Shaping a nanobody for a cupin surface

A surface that mixes hydrophobic side chains with charges and exposed loop backbone poses a double problem: a binder must cover the nonpolar parts while replacing the hydrogen bonds that polar groups lose on leaving water. The target here, a cupin domain-containing protein from Pseudomonadota, presented such a site. All structures and binding effects were computed from models of the complex, not measured.

Target: MPFFNLDDMPPAFVTPAHSTAHGCLVSGSGIEVGVFSYKAGQGAREHFHPQEQILVVLEGVARFTLNGETHEMGPRRAVVVPPMLPHRLEAVTDVTVVSSKTMIDGVGHRIG

Starting nanobody: EVQLQASGGGFVQPGGSLRLSCAASGATSDFYIMGWFRQAPGKEREFVSAILVGRGITHYYADSVKGRFTISRDNSKNTVYLQMNSLRAEDTATYYCAWQNGYDSLGPPAYWGQGTQVTVSS

Structure prediction before any mutation:
Amino acid sequence: MPFFNLDDMPPAFVTPAHSTAHGCLVSGSGIEVGVFSYKAGQGAREHFHPQEQILVVLEGVARFTLNGETHEMGPRRAVVVPPMLPHRLEAVTDVTVVSSKTMIDGVGHRIG
Amino acid sequence: EVQLQASGGGFVQPGGSLRLSCAASGATSDFYIMGWFRQAPGKEREFVSAILVGRGITHYYADSVKGRFTISRDNSKNTVYLQMNSLRAEDTATYYCAWQNGYDSLGPPAYWGQGTQVTVSS
């Protein structure tokens, strides 16, 4: 069933042991897309991964650091995270993002 | 807590070789990424090479080091090695090893070693 309505999908913490990302995932064979929220002051600490990632801010403001270079990102701003490049996200306000990642060995955003 | 001890840096002439080691203690995951980044003064930190351990083993190399550097690991000691051959002046940098549980972009932070200096000069 290739058609989804995200409003019909119950949101959940995506990696509750590792981050405060909360939202829905849609997984394809080669790409996975999530729509996540973070409350102000939350986010993800610096990390890296082999999946290329593109992140778009839909609402709010996040401070995104890519390999030591920090930008505040408001709505309709995007960042491309190359494979293995360290990055960090801090929610300045409550923020909603779209996060897309390649699938590698069946893994996109979730571990196991 | 994961702690990383990097060693093996030094001075070498162009065309020479060095072997870096990074030993991780406290690392208990079956899914992890471990490898090397480098930073020269005034330059941005650069990915060098890594091993991803998951359902299989995958080796990653930056384009600038492919064919010259080889990453390997010793399972029994939770240690990775970076064999650096055909060294060039542009390889001069502080080399940092890193370890990360899994490869989930929303997961725990990477852990970093102190770094070891590699200097390639005539």

Numbering ran sequentially along each chain, not by an antibody scheme. At the start, the binder's framework residues F37 and W112 lay against target F48 and P86, while its CDR3 loop reached toward target T15, H47 and K101. Each design was made from, and compared with, the best so far, called the parent sequence.

The first replacement, A50R, changed a CDR2 alanine that only grazed target M84. Computed binding went down sharply. No reliable pose emerged, perhaps because a long, charged side chain could not be accommodated beside this nonpolar patch.

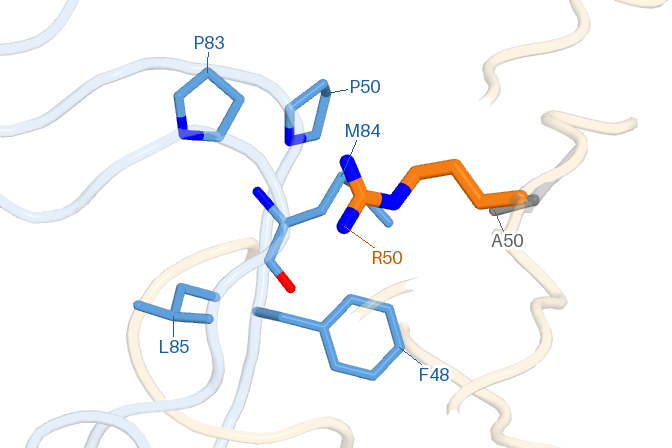
A50R laid onto the parent's pose near target F48, P50 and M84, with the old side chain gray, the new one orange and target residues blue. Throughout, dashed lines are the polar contacts of just the one model drawn; some don't hold up in repeat predictions, and the text doesn't count them.

L106P changed a CDR3 leucine that touched target V14, T15, A21 and F36 and made backbone hydrogen bonds to T15 and S19. Predicted affinity increased greatly, and this design became the parent sequence. Proline kept the bond to target T15 and nestled against S19, A21, F36 and Y38, while binder S105 traded several contacts for a backbone bond with target H109. The ring probably held the loop in a shape suited to this pocket.

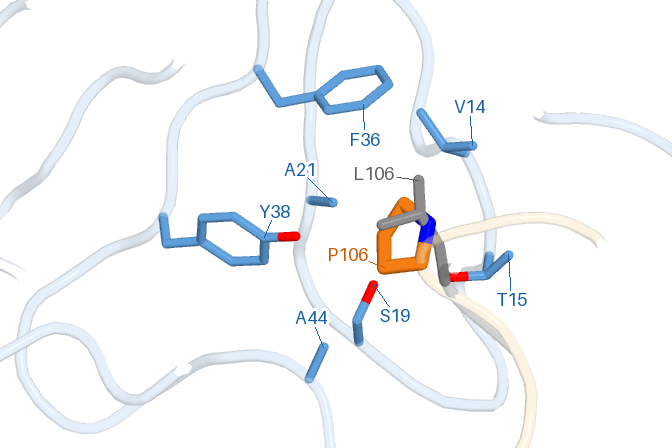
L106P among target T15, S19, A21, F36 and Y38.

A110L enlarged a CDR3 alanine that touched target F48 and paired its backbone with that of target E46. The modelled interface deteriorated. Leucine touched both residues, but the hydrogen bond vanished and the binder shifted, suggesting that bulk kept the two backbones apart.

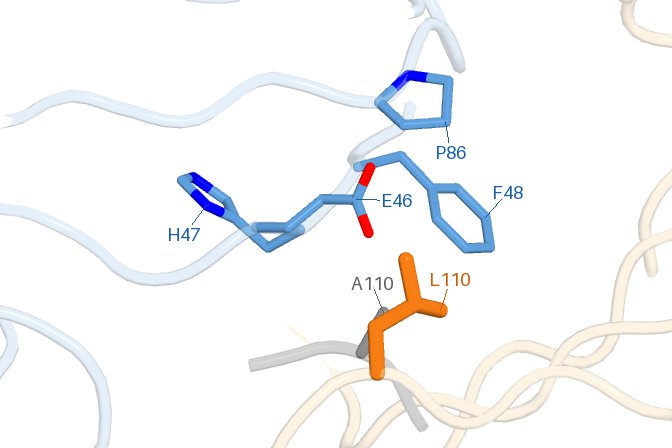
A110L beside target E46, H47 and F48.

P106H exchanged the proline lying against target S19, A21, F36 and Y38 for histidine. Computed binding stayed about level, so proline was retained. Histidine touched target V14 and hydrogen-bonded to target K101 and H109, polar contacts that may have compensated for those it gave up.

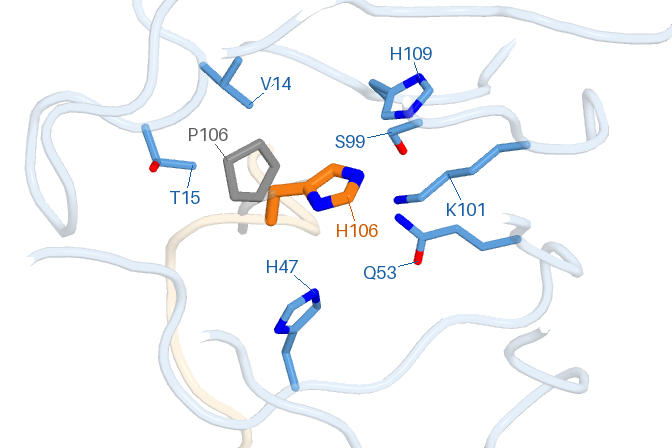
P106H near target V14, K101 and H109.

P106V put a branched side chain in place of the same pocket-filling proline. Predicted affinity decreased. Valine kept the bond to target T15 and touched V14 and H109, but binder S105 lost its backbone bond to the latter. Valine apparently offered neither proline's fit nor histidine's polar compensation.

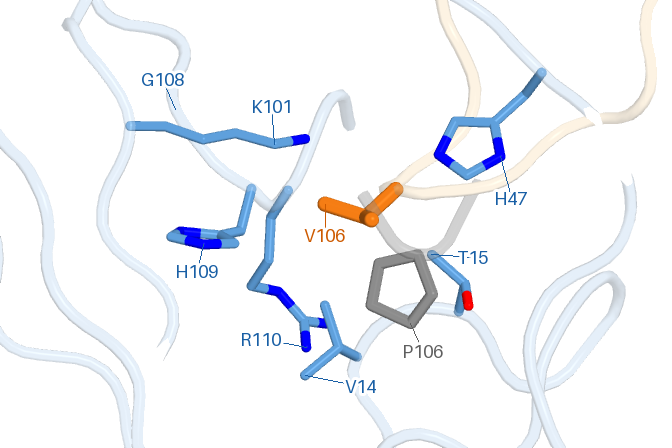
P106V near target V14, T15 and H109.

In CDR3, Y103L replaced a tyrosine resting on target H49, P50 and V107. The modelled interface was about as good as before, and the parent sequence stood. Leucine met target P50, Q51 and I104 and made a backbone hydrogen bond to K101, so an aromatic ring seemed dispensable here.

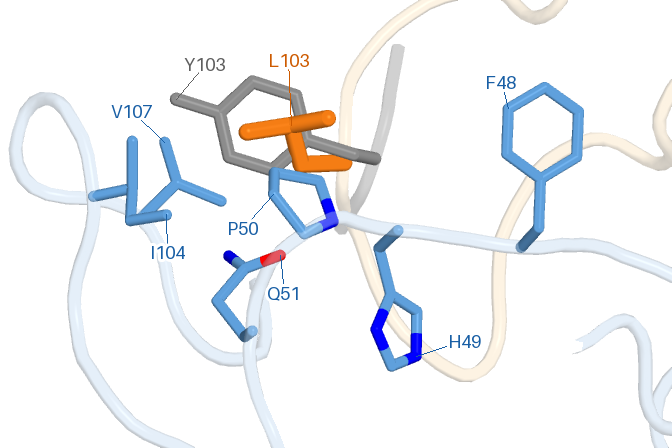
Y103L beside target P50, Q51, I104 and V107.

G107S added a side chain to a CDR3 glycine that lightly brushed target H18 and H47. Computed binding went down. Serine made little contact itself, and binder S105 lost contacts with target K101 and H109. Glycine may have allowed a backbone turn that positioned its neighbours.

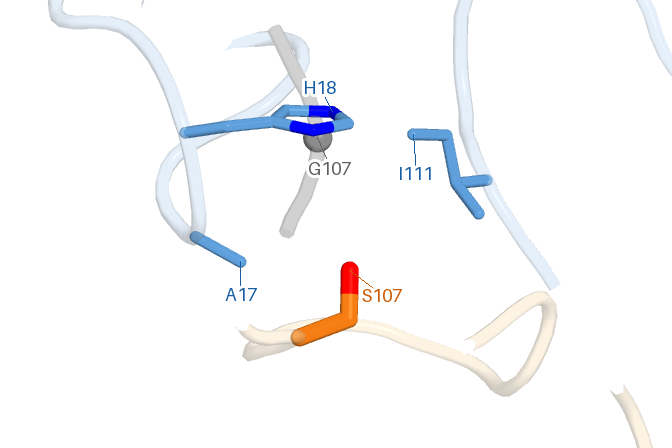
G107S near target A17, H18 and I111, with the parent laid onto the new pose.

I33V+Y103I altered both a CDR1 isoleucine on target F48 and the tyrosine on target H49, P50 and V107. The modelled interface improved, and both replacements entered the parent sequence. Valine touched target F48 and M84. The new isoleucine contacted target P50, Q51, I104 and V107, with backbone hydrogen bonds to Q51 and K101. Compact aliphatic groups plausibly suited these largely nonpolar patches, though neither replacement could be credited alone.

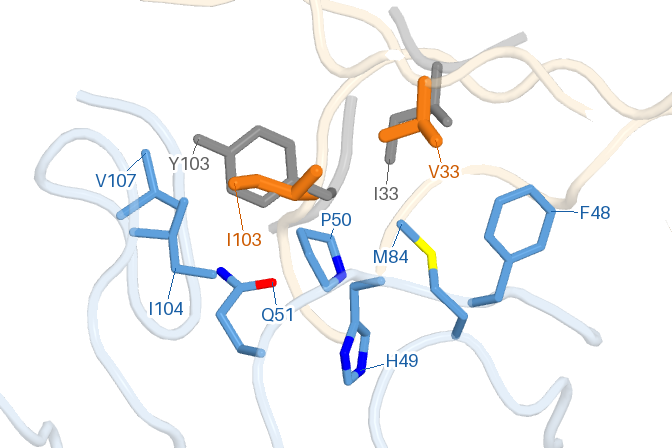
I33V+Y103I with target F48, P50, Q51, M84, I104 and V107.

A110G removed the methyl group from the alanine that touched target F48 and bonded to target E46. Predicted affinity increased, and glycine was carried forward. It gave up the F48 contact but kept the backbone bond. Together with the leucine result, this suggested that close approach of the backbones mattered more here than side-chain burial.

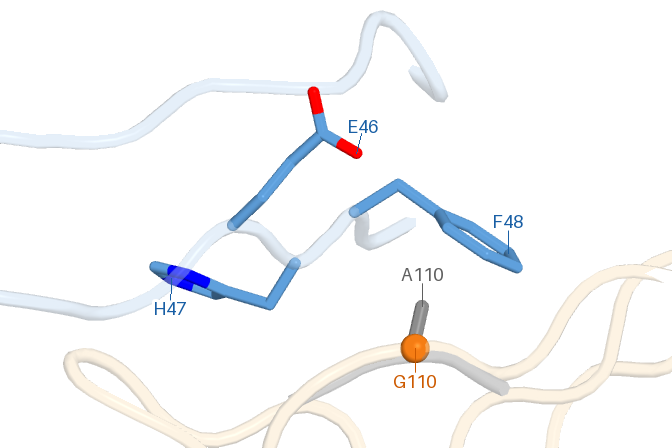
A110G beside target E46, H47 and F48.

Q100E placed a charge at a CDR3 glutamine that lay against target H47 and F48 and hydrogen-bonded to the F48 backbone. The modelled interface deteriorated severely, leaving no trustworthy pose. Glutamate has nearly the same shape but lacks the amide's hydrogen-bond donor, so it probably lost that bond while bringing a charge into a sheltered spot.

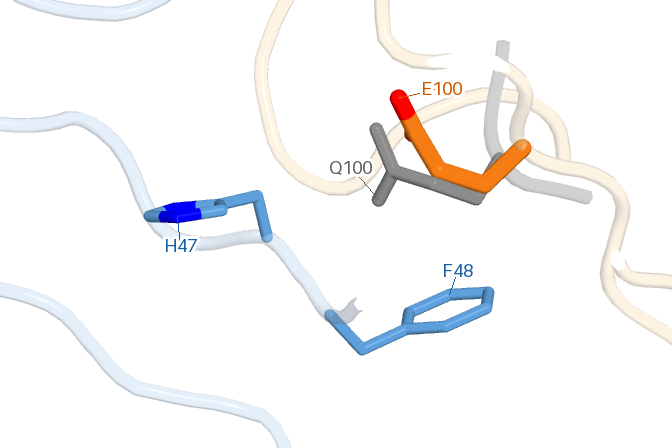
Q100E next to target H47 and F48.

F31N+G107R changed a CDR1 phenylalanine on target V107 and I111, along with the glycine near target H18 and H47. Computed binding went down steeply. Asparagine found no stable partner and arginine scarcely reached target E46. The binder shifted, its F37 left target F48 and P86, and its R45 lost a salt bridge to target E46. Lost hydrophobic cover, a distorted loop or both could have been responsible.

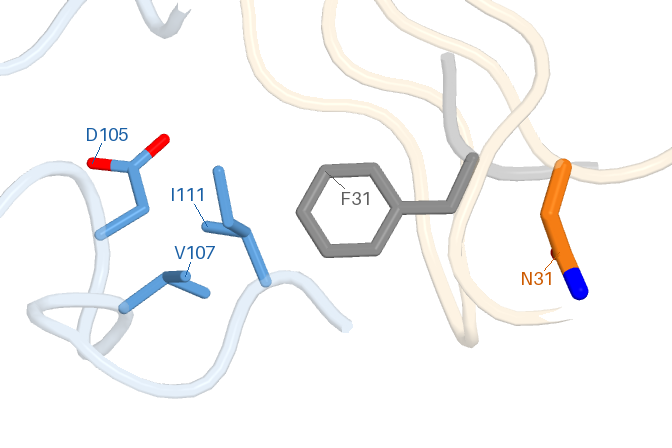
F31N near target D105, V107 and I111.

P108G took away a CDR3 proline ring that rested against target H18. Predicted affinity decreased markedly. Glycine made only glancing contact with target H18 and H47, while binder S105 lost target H109 and binder P106 lost target Y38. The ring likely served as both a contact surface and a brace for the loop.

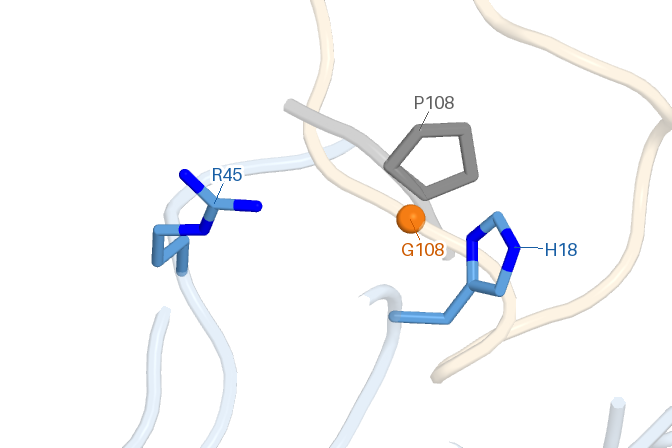
P108G near target H18 and R45.

F31Y+P106S replaced the phenylalanine on target V107 and I111 and the proline that now lay against target T15, S19, A21, Y38 and A44. The modelled interface deteriorated. Tyrosine only skimmed target D105 and V107, and serine hardly engaged the pocket. Both sites lost close packing, so either replacement might have caused the decline.

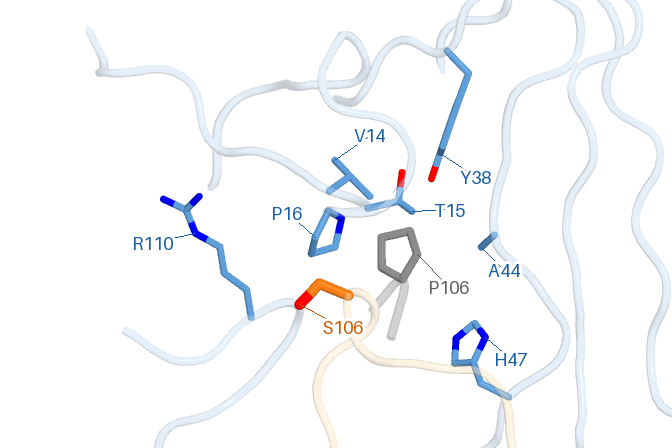
P106S among target V14, T15, Y38 and A44.

P109I changed the CDR3 proline that leaned on target R45. Computed binding went far down, and the binder could not be placed with confidence. No contacts were available to explain this, although a loss of proline's backbone constraint was plausible.

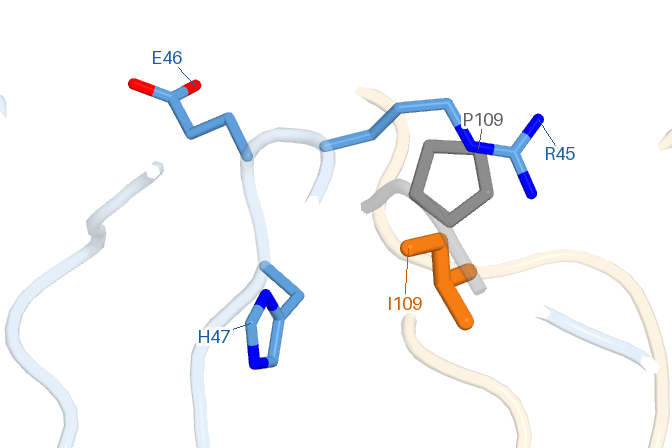
P109I laid onto the parent's pose near target R45, E46 and H47.

P108S put a small polar residue in place of the proline against target H18. A large decrease in predicted affinity followed. Serine just brushed target H47, and although binder D104 gained a salt bridge to target K101, binder I103 and S105 lost hydrogen bonds. As with glycine, removing the ring seemed to rearrange the loop.

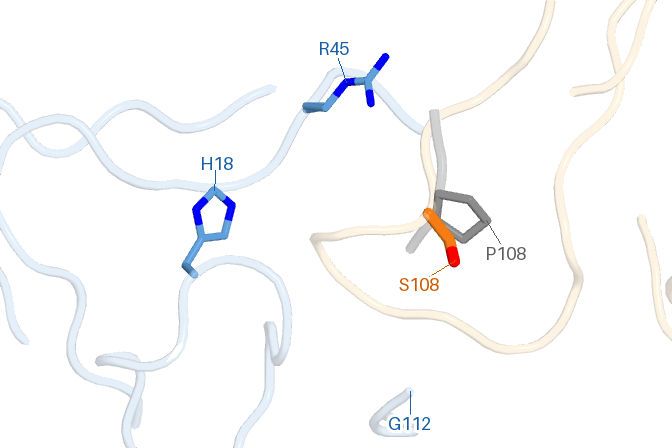
P108S near target H18 and R45.

V33I+P108S restored isoleucine where valine touched target F48 and M84, and again replaced the proline on target H18. The modelled interface deteriorated greatly. Isoleucine added a contact with target P50, while serine again made little contact. Because P108S alone had a similarly large effect, it was the likely cause, and the design said little about position 33.

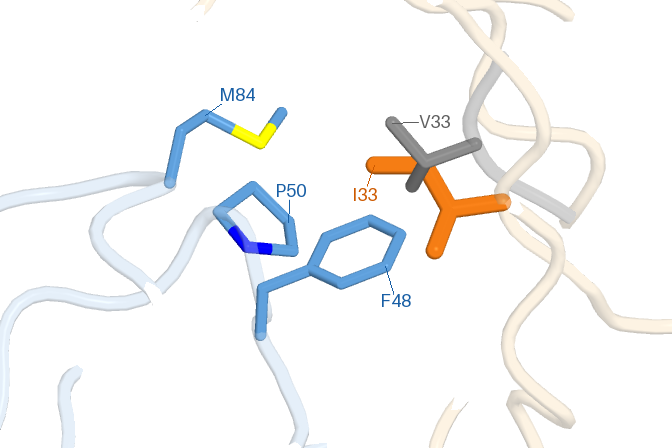
V33I beside target F48, P50 and M84.

The best design overall was I33V+Y103I+L106P+A110G, with a confidently modelled interface and predicted binding far above that of the starting nanobody.

Its sequence: EVQLQASGGGFVQPGGSLRLSCAASGATSDFYVMGWFRQAPGKEREFVSAILVGRGITHYYADSVKGRFTISRDNSKNTVYLQMNSLRAEDTATYYCAWQNGIDSPGPPGYWGQGTQVTVSS

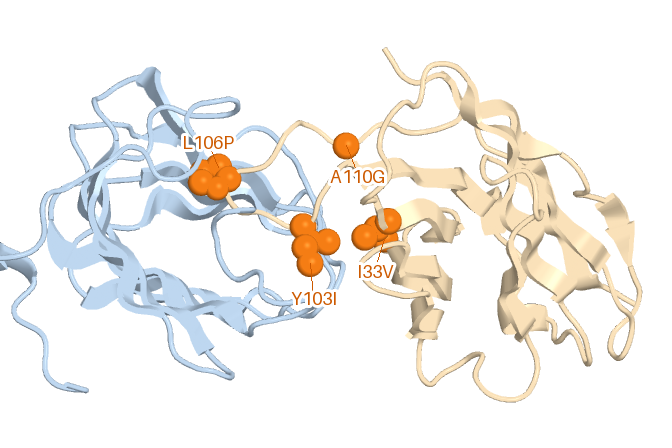
The whole final complex, with the target pale blue, the binder pale orange and side chains that differed from the start as orange spheres.

The predictions favored a binder that covered the target's F48, P50, M84 and P86 with hydrophobic and aromatic side chains, supplied by its own V33, F37, F47, Y60 and W112, with an aliphatic residue at 103 and phenylalanine at 31 extending the cover to target V107. Polar anchors accompanied this packing: binder R45 paired with target E46, the neutral amide of binder Q100 bonded to the target F48 backbone, and binder S105 bonded to target H49, K101 and H109.

In CDR3, the models preferred proline at 106, where histidine did about as well, prolines at 108 and 109, and glycines at 107 and 110. They disfavored arginine at binder position 50, an acid at 100, bulk at 110 and every tested replacement from 107 to 109, where backbone shape appeared to matter alongside direct contact.